# A helical minibinder against a Lentzea anti-anti-sigma factor

The starting design is a 63-residue helical minibinder, and the modelling cannot say with confidence how it sits on its target, an anti-anti-sigma factor from Lentzea.

Target sequence: MSRQSDGGVSVLTARAVDHDGIAVVVVSGEIDRITENSPLDEAFFAVRQSPAGLVIDLDGVTFFGSAGINMLVAVRREAASAGVPFAVVAETRLVLRPLEVSGVDALLSVHPALPDALAALRSAQPSPR

Starting binder: SPEEEDARQQLILEPMMKAFQQSFDEARAAGDEEFRRRYEGELVQVHREYREHLAQIARRAAQ

This is the structural model for those sequences.
């Protein structure tokens, strides 16, 4: 029997996918101190590939603790340092409310859906020739 | 600058307590005992981070 105890155990997946040169880190599950390093590490790795942009998609997040806010601030700093435009997808109240009340949403480019975030990043980029 | 970054961190940490207080109150009102306990834990954590941030600022100012 290789099952873990289910009581209070946090689970999270974070996976990077490419959307025409924009890296999208899709996060599902619970973001807390135990799980925060997974989306952080994915985003840092993606930024260091010099993508045209970075999106963190939080639409699948089912718990958003203080670690989630800290992770977004850290990724914002890393992306800015690398010159990578950065946007966030969030629509659920459990993610939006902490961002709005904390004022962190004013530091971020937050969009209700992935197509909106991608469009925003593409319209901010100079046209390649 | 370090001073601008310190101010930004403090402005984020202070309202974080407000945000998770609201989440705690909502979970309590809904009778969601699991989320109520989790958000209470978040409040303890954010208070700890705030105290450490203030201590760091004090150490830097004493240099």
């Amino acid at each position: 029997m290789s099952r873990q105890s289910d009581g209070g155990v946090s689970v999270l997946t974070a996976r990077a996918v490419d959307h025409d040169g924009i890296a999208v880190v899709v996060v599902s599950g619970e973001i807390d101190r135990i799980t925060e390093n997974s989306p952080l590490d994915e985003a840092f790795f993606a930024v260091r590939q010099s993508p045209a942009g970075l999106v963190i998609d939080l639409d699948g997040v089912t718990f958003f603790g203080s670690a989630g806010i800290n992770m977004l601030v850290a990724v914002r700093r890393e992306a800015a340092s690398a010159g990578v435009p950065f946007a966030v997808v969030a629509e659920t109240r459990l993610v939006l409310r902490p961002l709005e009340v904390s004022g962190v949403d004013a530091l971020l480019s937050v969009h209700p859906a992935l197509p909106d975030a991608l469009a925003a990043l593409r319209s901010a980029q100079p046209s390649p020739r | 600058s370090p001073e601008e970054e310190d101010a930004r961190q403090q402005l984020i940490l202070e309202p974080m307590m407000k945000a998770f207080q609201q989440s705690f109150d909502e979970a309590r009102a809904a009778g969601d005992e699991e989320f109520r306990r989790r958000y209470e834990g978040e409040l303890v954590q954010v208070h700890r981070e705030y105290r450490e941030h203030l201590a760091q600022i004090a150490r830097r100012a004493a240099q």

Every structure here, and every gain, loss or tie, is computed rather than measured. Each candidate is built on the working design, meaning the best so far, and compared with it.

## The middle of helix 1 and the target's acidic loop

If P15G is made, the binder is predicted to bind far better. It now takes a definite pose, with Gly15 in helix 1 just grazing target Val101 and Ser102. Glycine offers almost no contact, so the gain probably comes from removing proline, whose ring can both distort a helix and crowd a close approach. P15G enters the working design.

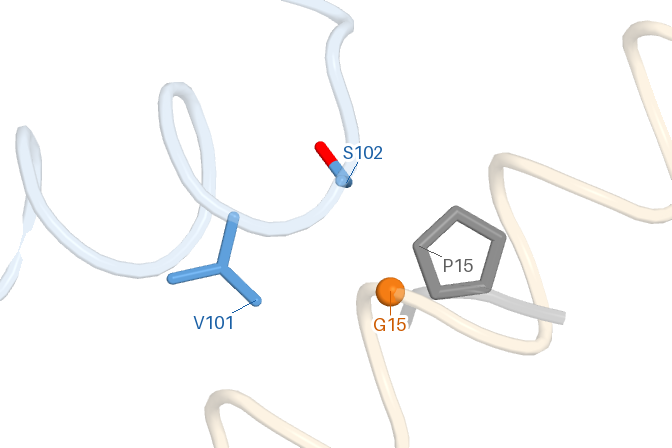
P15G beside target Val101 and Ser102, with the old side chain gray, the new one orange and target residues blue. Each close-up shows one of several predicted models, with close polar atoms joined by dashes; only those that persist from model to model count as bonds in the text.

For G15F/R38Y, the computed verdict is strongly detrimental. Binder Arg38, in helix 2, forms salt bridges with target Glu30 and Asp32 and lies against Phe63, whereas the candidate has no reliable pose. Tyrosine cannot supply that charge, and phenylalanine may not fit at position 15; either could be responsible.

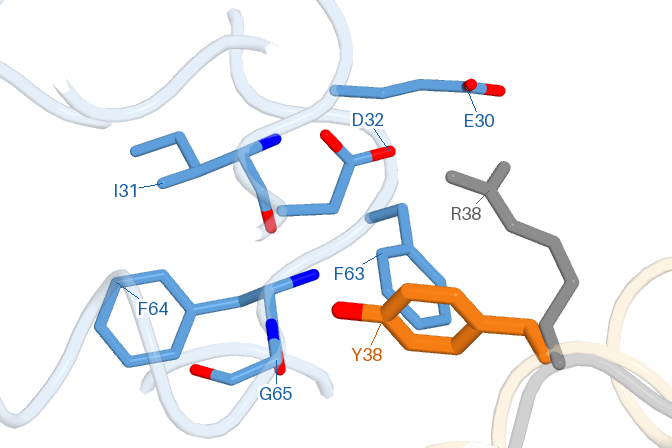
R38Y laid onto the earlier design's pose, with target Glu30, Ile31, Asp32, Phe63, Phe64 and Gly65.

Candidate S23V has lower predicted affinity than the working design. Binder Ser23 brushes target Arg97, and valine only skims Arg97 and Pro98. Elsewhere, binder Ile12 and Ala19 gain packing while Arg8 loses it, so the contacts do not explain the decline. Valine's branching near the backbone may suit this helical site poorly.

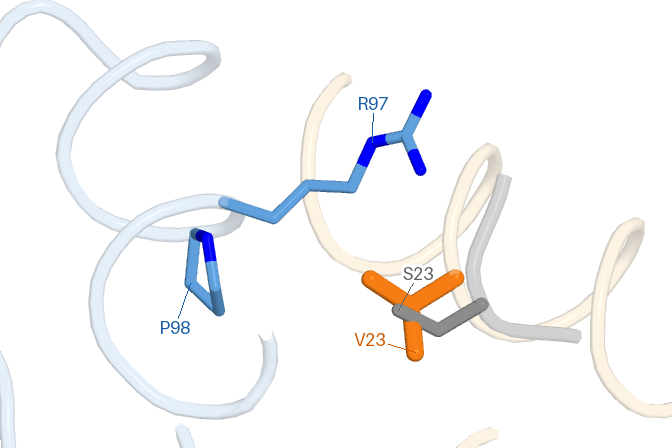
S23V with target Arg97 and Pro98.

## The early turns of helix 1

With I12S/E49N, the binder is expected to bind far worse. Binder Ile12 rests on target Val104, and binder Glu49 only just reaches target Arg33 and Asn70. After the replacements, the pose is uncertain. Losing a hydrophobic side chain at position 12 is a plausible cause, though the pair does not isolate it.

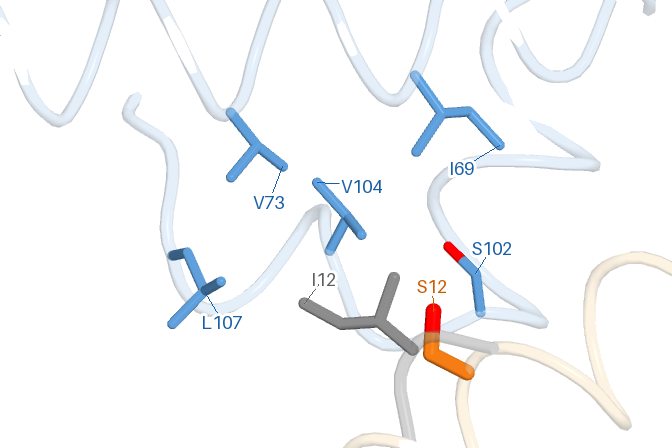
I12S among target Ile69, Val73, Ser102, Val104 and Leu107.

R8I comes out as essentially inconsequential in the modelling. Binder Arg8 leans on target Leu107, while isoleucine finds no lasting partner. That contact appears dispensable, and the working design stays as it is.

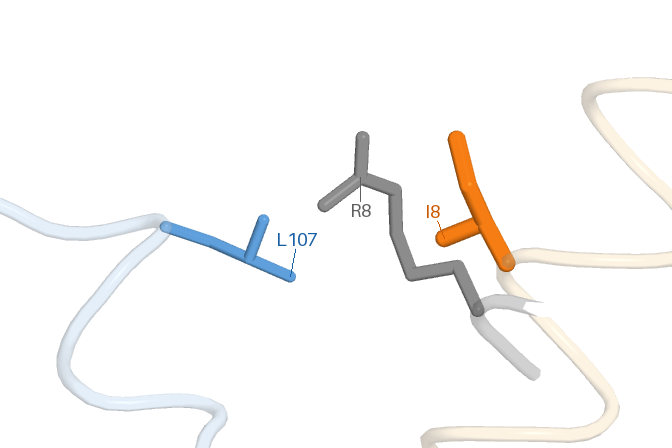
R8I with target Leu107.

Predicted affinity is far lower for M16F. Binder Met16 fits against Ser66 and Ile69 on a target helix, and with phenylalanine the binder cannot be placed reliably. Both side chains are hydrophobic, so shape is the likely issue: methionine can bend into a space that a rigid ring cannot.

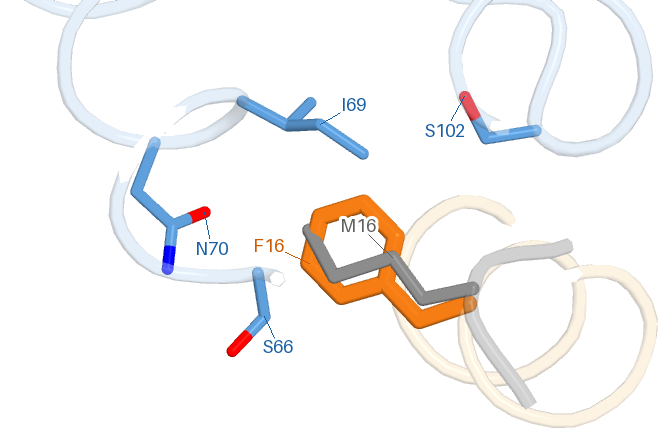
M16F with target Ser66, Ile69, Asn70 and Ser102.

If E5M/R8F is made, the binder is predicted to bind about equally well. The salt bridge from binder Glu5 to target Arg77 gives way to a glancing methionine contact, while binder Phe8 covers target Val73 as well as Leu107. The changes may offset each other, or both may matter little. Neither is kept.

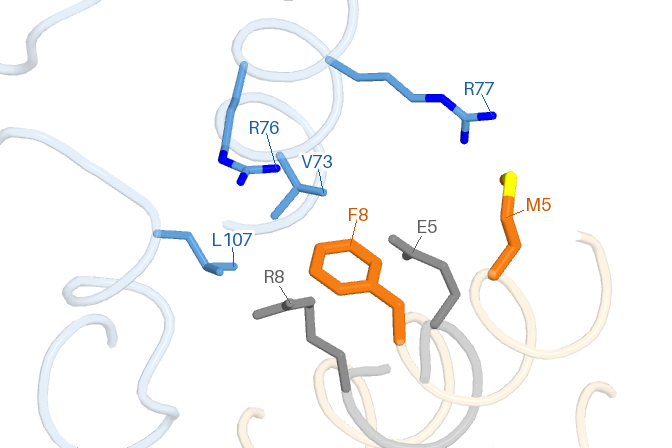
R8F and E5M with target Val73, Arg76, Arg77 and Leu107.

## Helix 2 at the target's Phe63 loop

The computed effect of E42N is severely detrimental. Binder Glu42 lies over target Phe63 and Gly65 and hydrogen-bonds to Ser66, including its backbone; with asparagine, no dependable pose emerges. Target Ser66 sits at the start of a helix, where exposed backbone NH groups welcome a carboxylate. Asparagine, shorter and neutral, probably cannot make the same bonds.

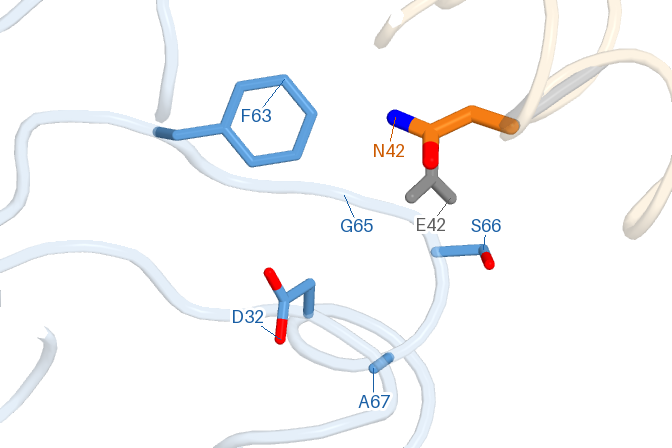
E42N superposed on the earlier design's pose, with target Asp32, Phe63, Gly65, Ser66 and Ala67.

## Along the target helix from Arg93 to Ser102

Candidate G15Y falls far below the working design in predicted affinity. The light contact of binder Gly15 with target Val101 and Ser102 gives way to an unresolved pose. This single replacement suggests that the helices pass too closely here to admit a ring, which could also account for G15F/R38Y.

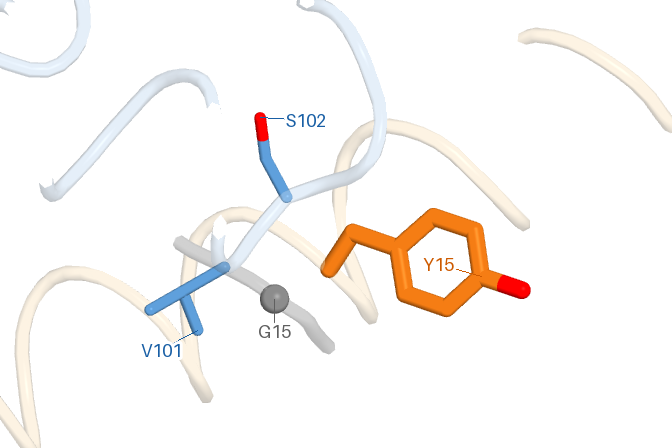
G15Y with target Val101 and Ser102.

Making G15T/A19I is expected to weaken binding greatly. Binder Ala19 nestles against target Pro98 and Val101, one turn along from binder Gly15, and enlarging both leaves no convincing pose. Branched side chains may hold the helices apart, although the effect of each is unknown.

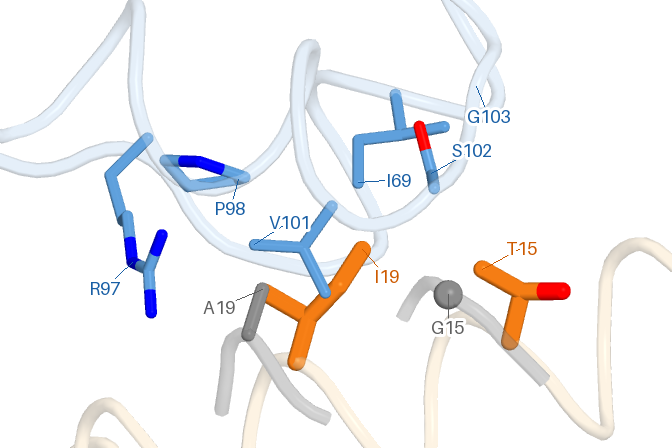
A19I and G15T with target Ile69, Arg97, Pro98, Val101, Ser102 and Gly103.

For E26D/Y39N, the modelled verdict is heavily detrimental. Binder Glu26 pairs with target Arg93 and Arg97, whereas the shorter aspartate holds only Arg97. Binder Tyr39 lies against target Phe63, but asparagine makes no steady contact, and binder Phe20 also comes off target Pro98. Both the lost salt bridge and the lost packing could contribute.

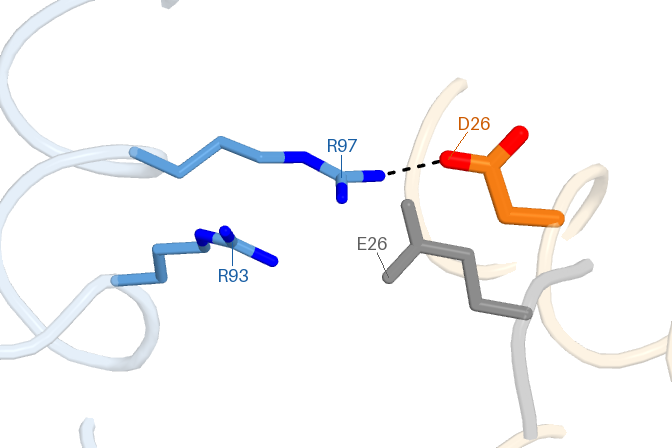
E26D with target Arg93 and Arg97.

## Around target Val73, Arg33 and Phe63

Candidate I12L/Q45L has higher predicted affinity than the working design. Binder position 12 shifts its packing from target Val104 to Val73, binder Leu45 rests on target Arg33 as the glutamine does, and binder Arg8 leaves target Leu107. Leucine suits helices and may fit these surfaces better, but neither replacement can be credited alone. Both join P15G in the working design.

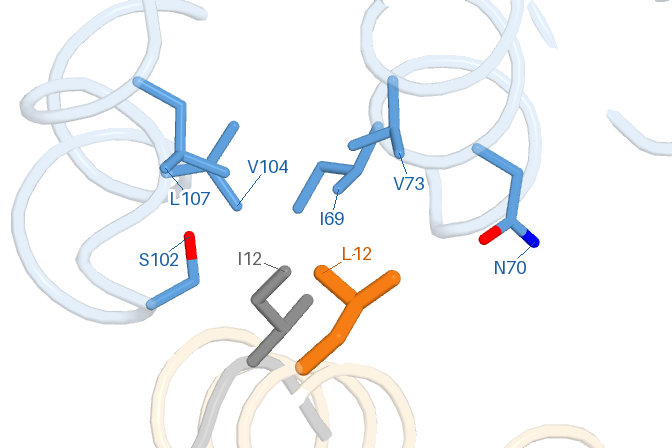
I12L among target Ile69, Asn70, Val73, Ser102, Val104 and Leu107.

If E42Y is made, predicted binding is far worse. Binder Glu42 still contacts target Phe63, Gly65 and Ser66 in the working design, but the tyrosine candidate has no settled placement. Tyrosine can hydrogen-bond, yet its bulky, neutral ring is presumably a poor substitute for a carboxylate at the helix end.

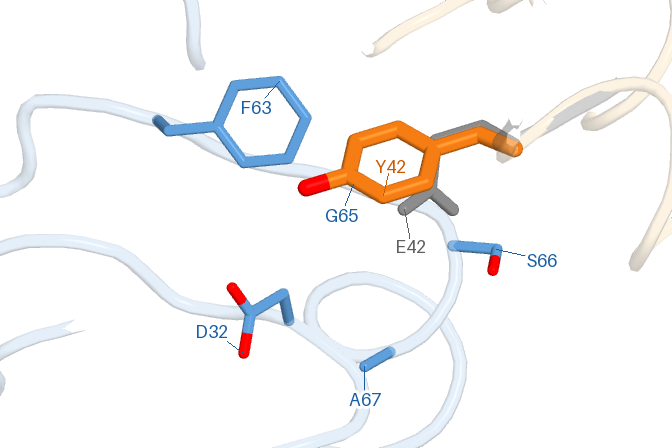
E42Y laid onto the earlier design's pose, with target Asp32, Phe63, Gly65, Ser66 and Ala67.

E42L is likewise computed to be strongly detrimental. Leucine could in principle cover target Phe63 and Gly65, but its side chain cannot bond to Ser66, and the pose again becomes uncertain. Taken with asparagine and tyrosine, this suggests that the site needs glutamate's combination of reach and charge.

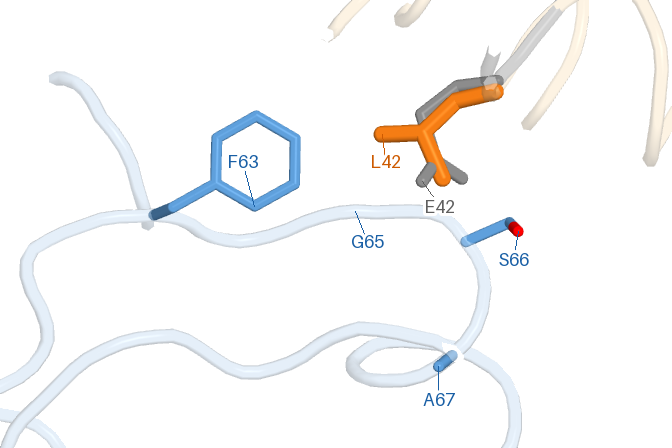
E42L superposed on the earlier design's pose, with target Phe63, Gly65, Ser66 and Ala67.

Predicted affinity for L45D is similar to that of the working design. Aspartate keeps leucine's packing against target Arg33 and adds a salt bridge to it, while binder Met16 picks up target Asn70. The new charge pair may only repay the cost of shedding water. The binder keeps Leu45.

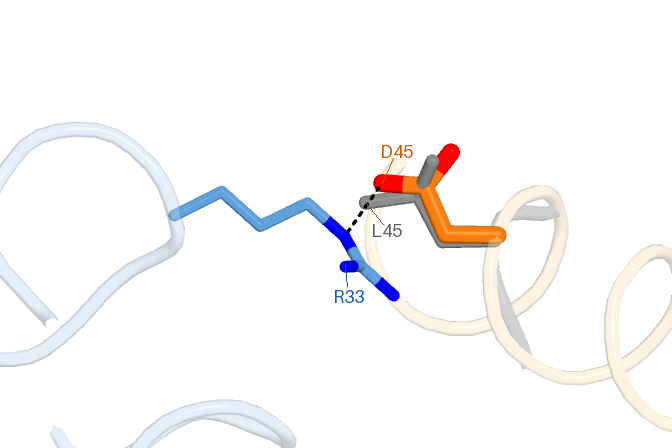
L45D with target Arg33.

With K18Y/Y39S, the binder is expected to bind much more weakly. Binder Lys18 lies along target Val101, which tyrosine merely grazes. Serine at binder position 39 gives up target Phe63, and binder Phe20 loses target Pro98; a new hydrogen bond from binder Gln22 to target Arg97 does not compensate. The resemblance to E26D/Y39N points toward binder Tyr39, although neither candidate changes it alone.

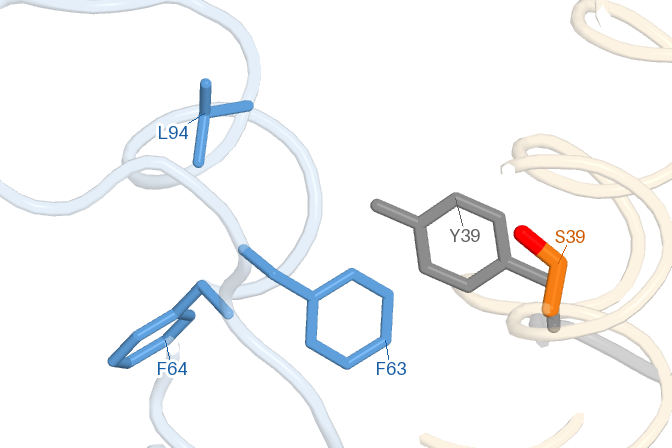
Y39S with target Phe63, Phe64 and Leu94.

## Helix 1 opposite target Arg97 and Pro98

The computed verdict on S23M is beneficial. In the working design, binder Ser23 only brushes target Pro98, whereas methionine packs against both Arg97 and Pro98. Binder Met16 also gains target Asn70. Since valine fares worse here, hydrophobicity alone seems insufficient, and a long, unbranched side chain probably reaches the surface while sitting comfortably in the helix. S23M is kept.

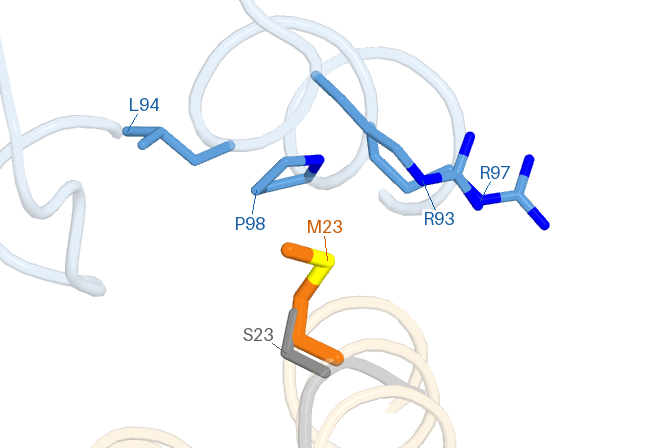
S23M with target Arg93, Leu94, Arg97 and Pro98.

## The whole interface

The best design overall carries I12L/P15G/S23M/Q45L. It has a confidently modelled interface and is predicted to bind far better than the start.

Final binder: SPEEEDARQQLLLEGMMKAFQQMFDEARAAGDEEFRRRYEGELVLVHREYREHLAQIARRAAQ

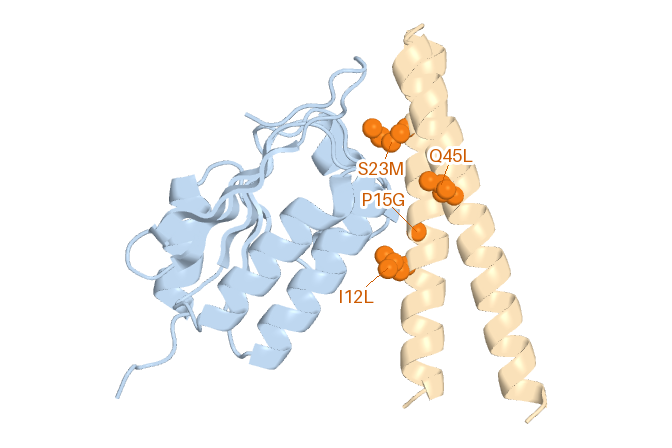
The final complex, with the target pale blue, the binder pale orange and side chains that differ from the start as orange spheres.

On helix 1, the predictions favor a hydrophobic face with closely matched side-chain sizes. Binder Leu12 meets target Val73, flexible Met16 fits against target Ser66, Ile69 and Asn70, and binder Phe20 spans target Gly65, Ser66, Ile69 and Pro98. Near target Val101 and Ser102, they favor glycine at binder position 15 and, less certainly, a small residue at 19. Position 23 does best with methionine's reach, and binder Glu26 supplies a charge partner for target Arg93.

On helix 2, they favor Glu42 hydrogen-bonded to target Ser66, with binder Phe35, Arg38 and Tyr39 gathered around target Phe63 and the arginine paired with target Glu30 and Asp32. The case for binder Glu42 rests on single replacements, while that for Arg38 and Tyr39 rests on paired ones. Binder positions 5, 8 and 45 appear more tolerant.

The predictions argue against proline or a large ring at binder position 15, phenylalanine at 16, valine at 23 and giving up glutamate at 42. More tentatively, they disfavor small polar residues at 12 and 39 and the loss of positive charge at 38.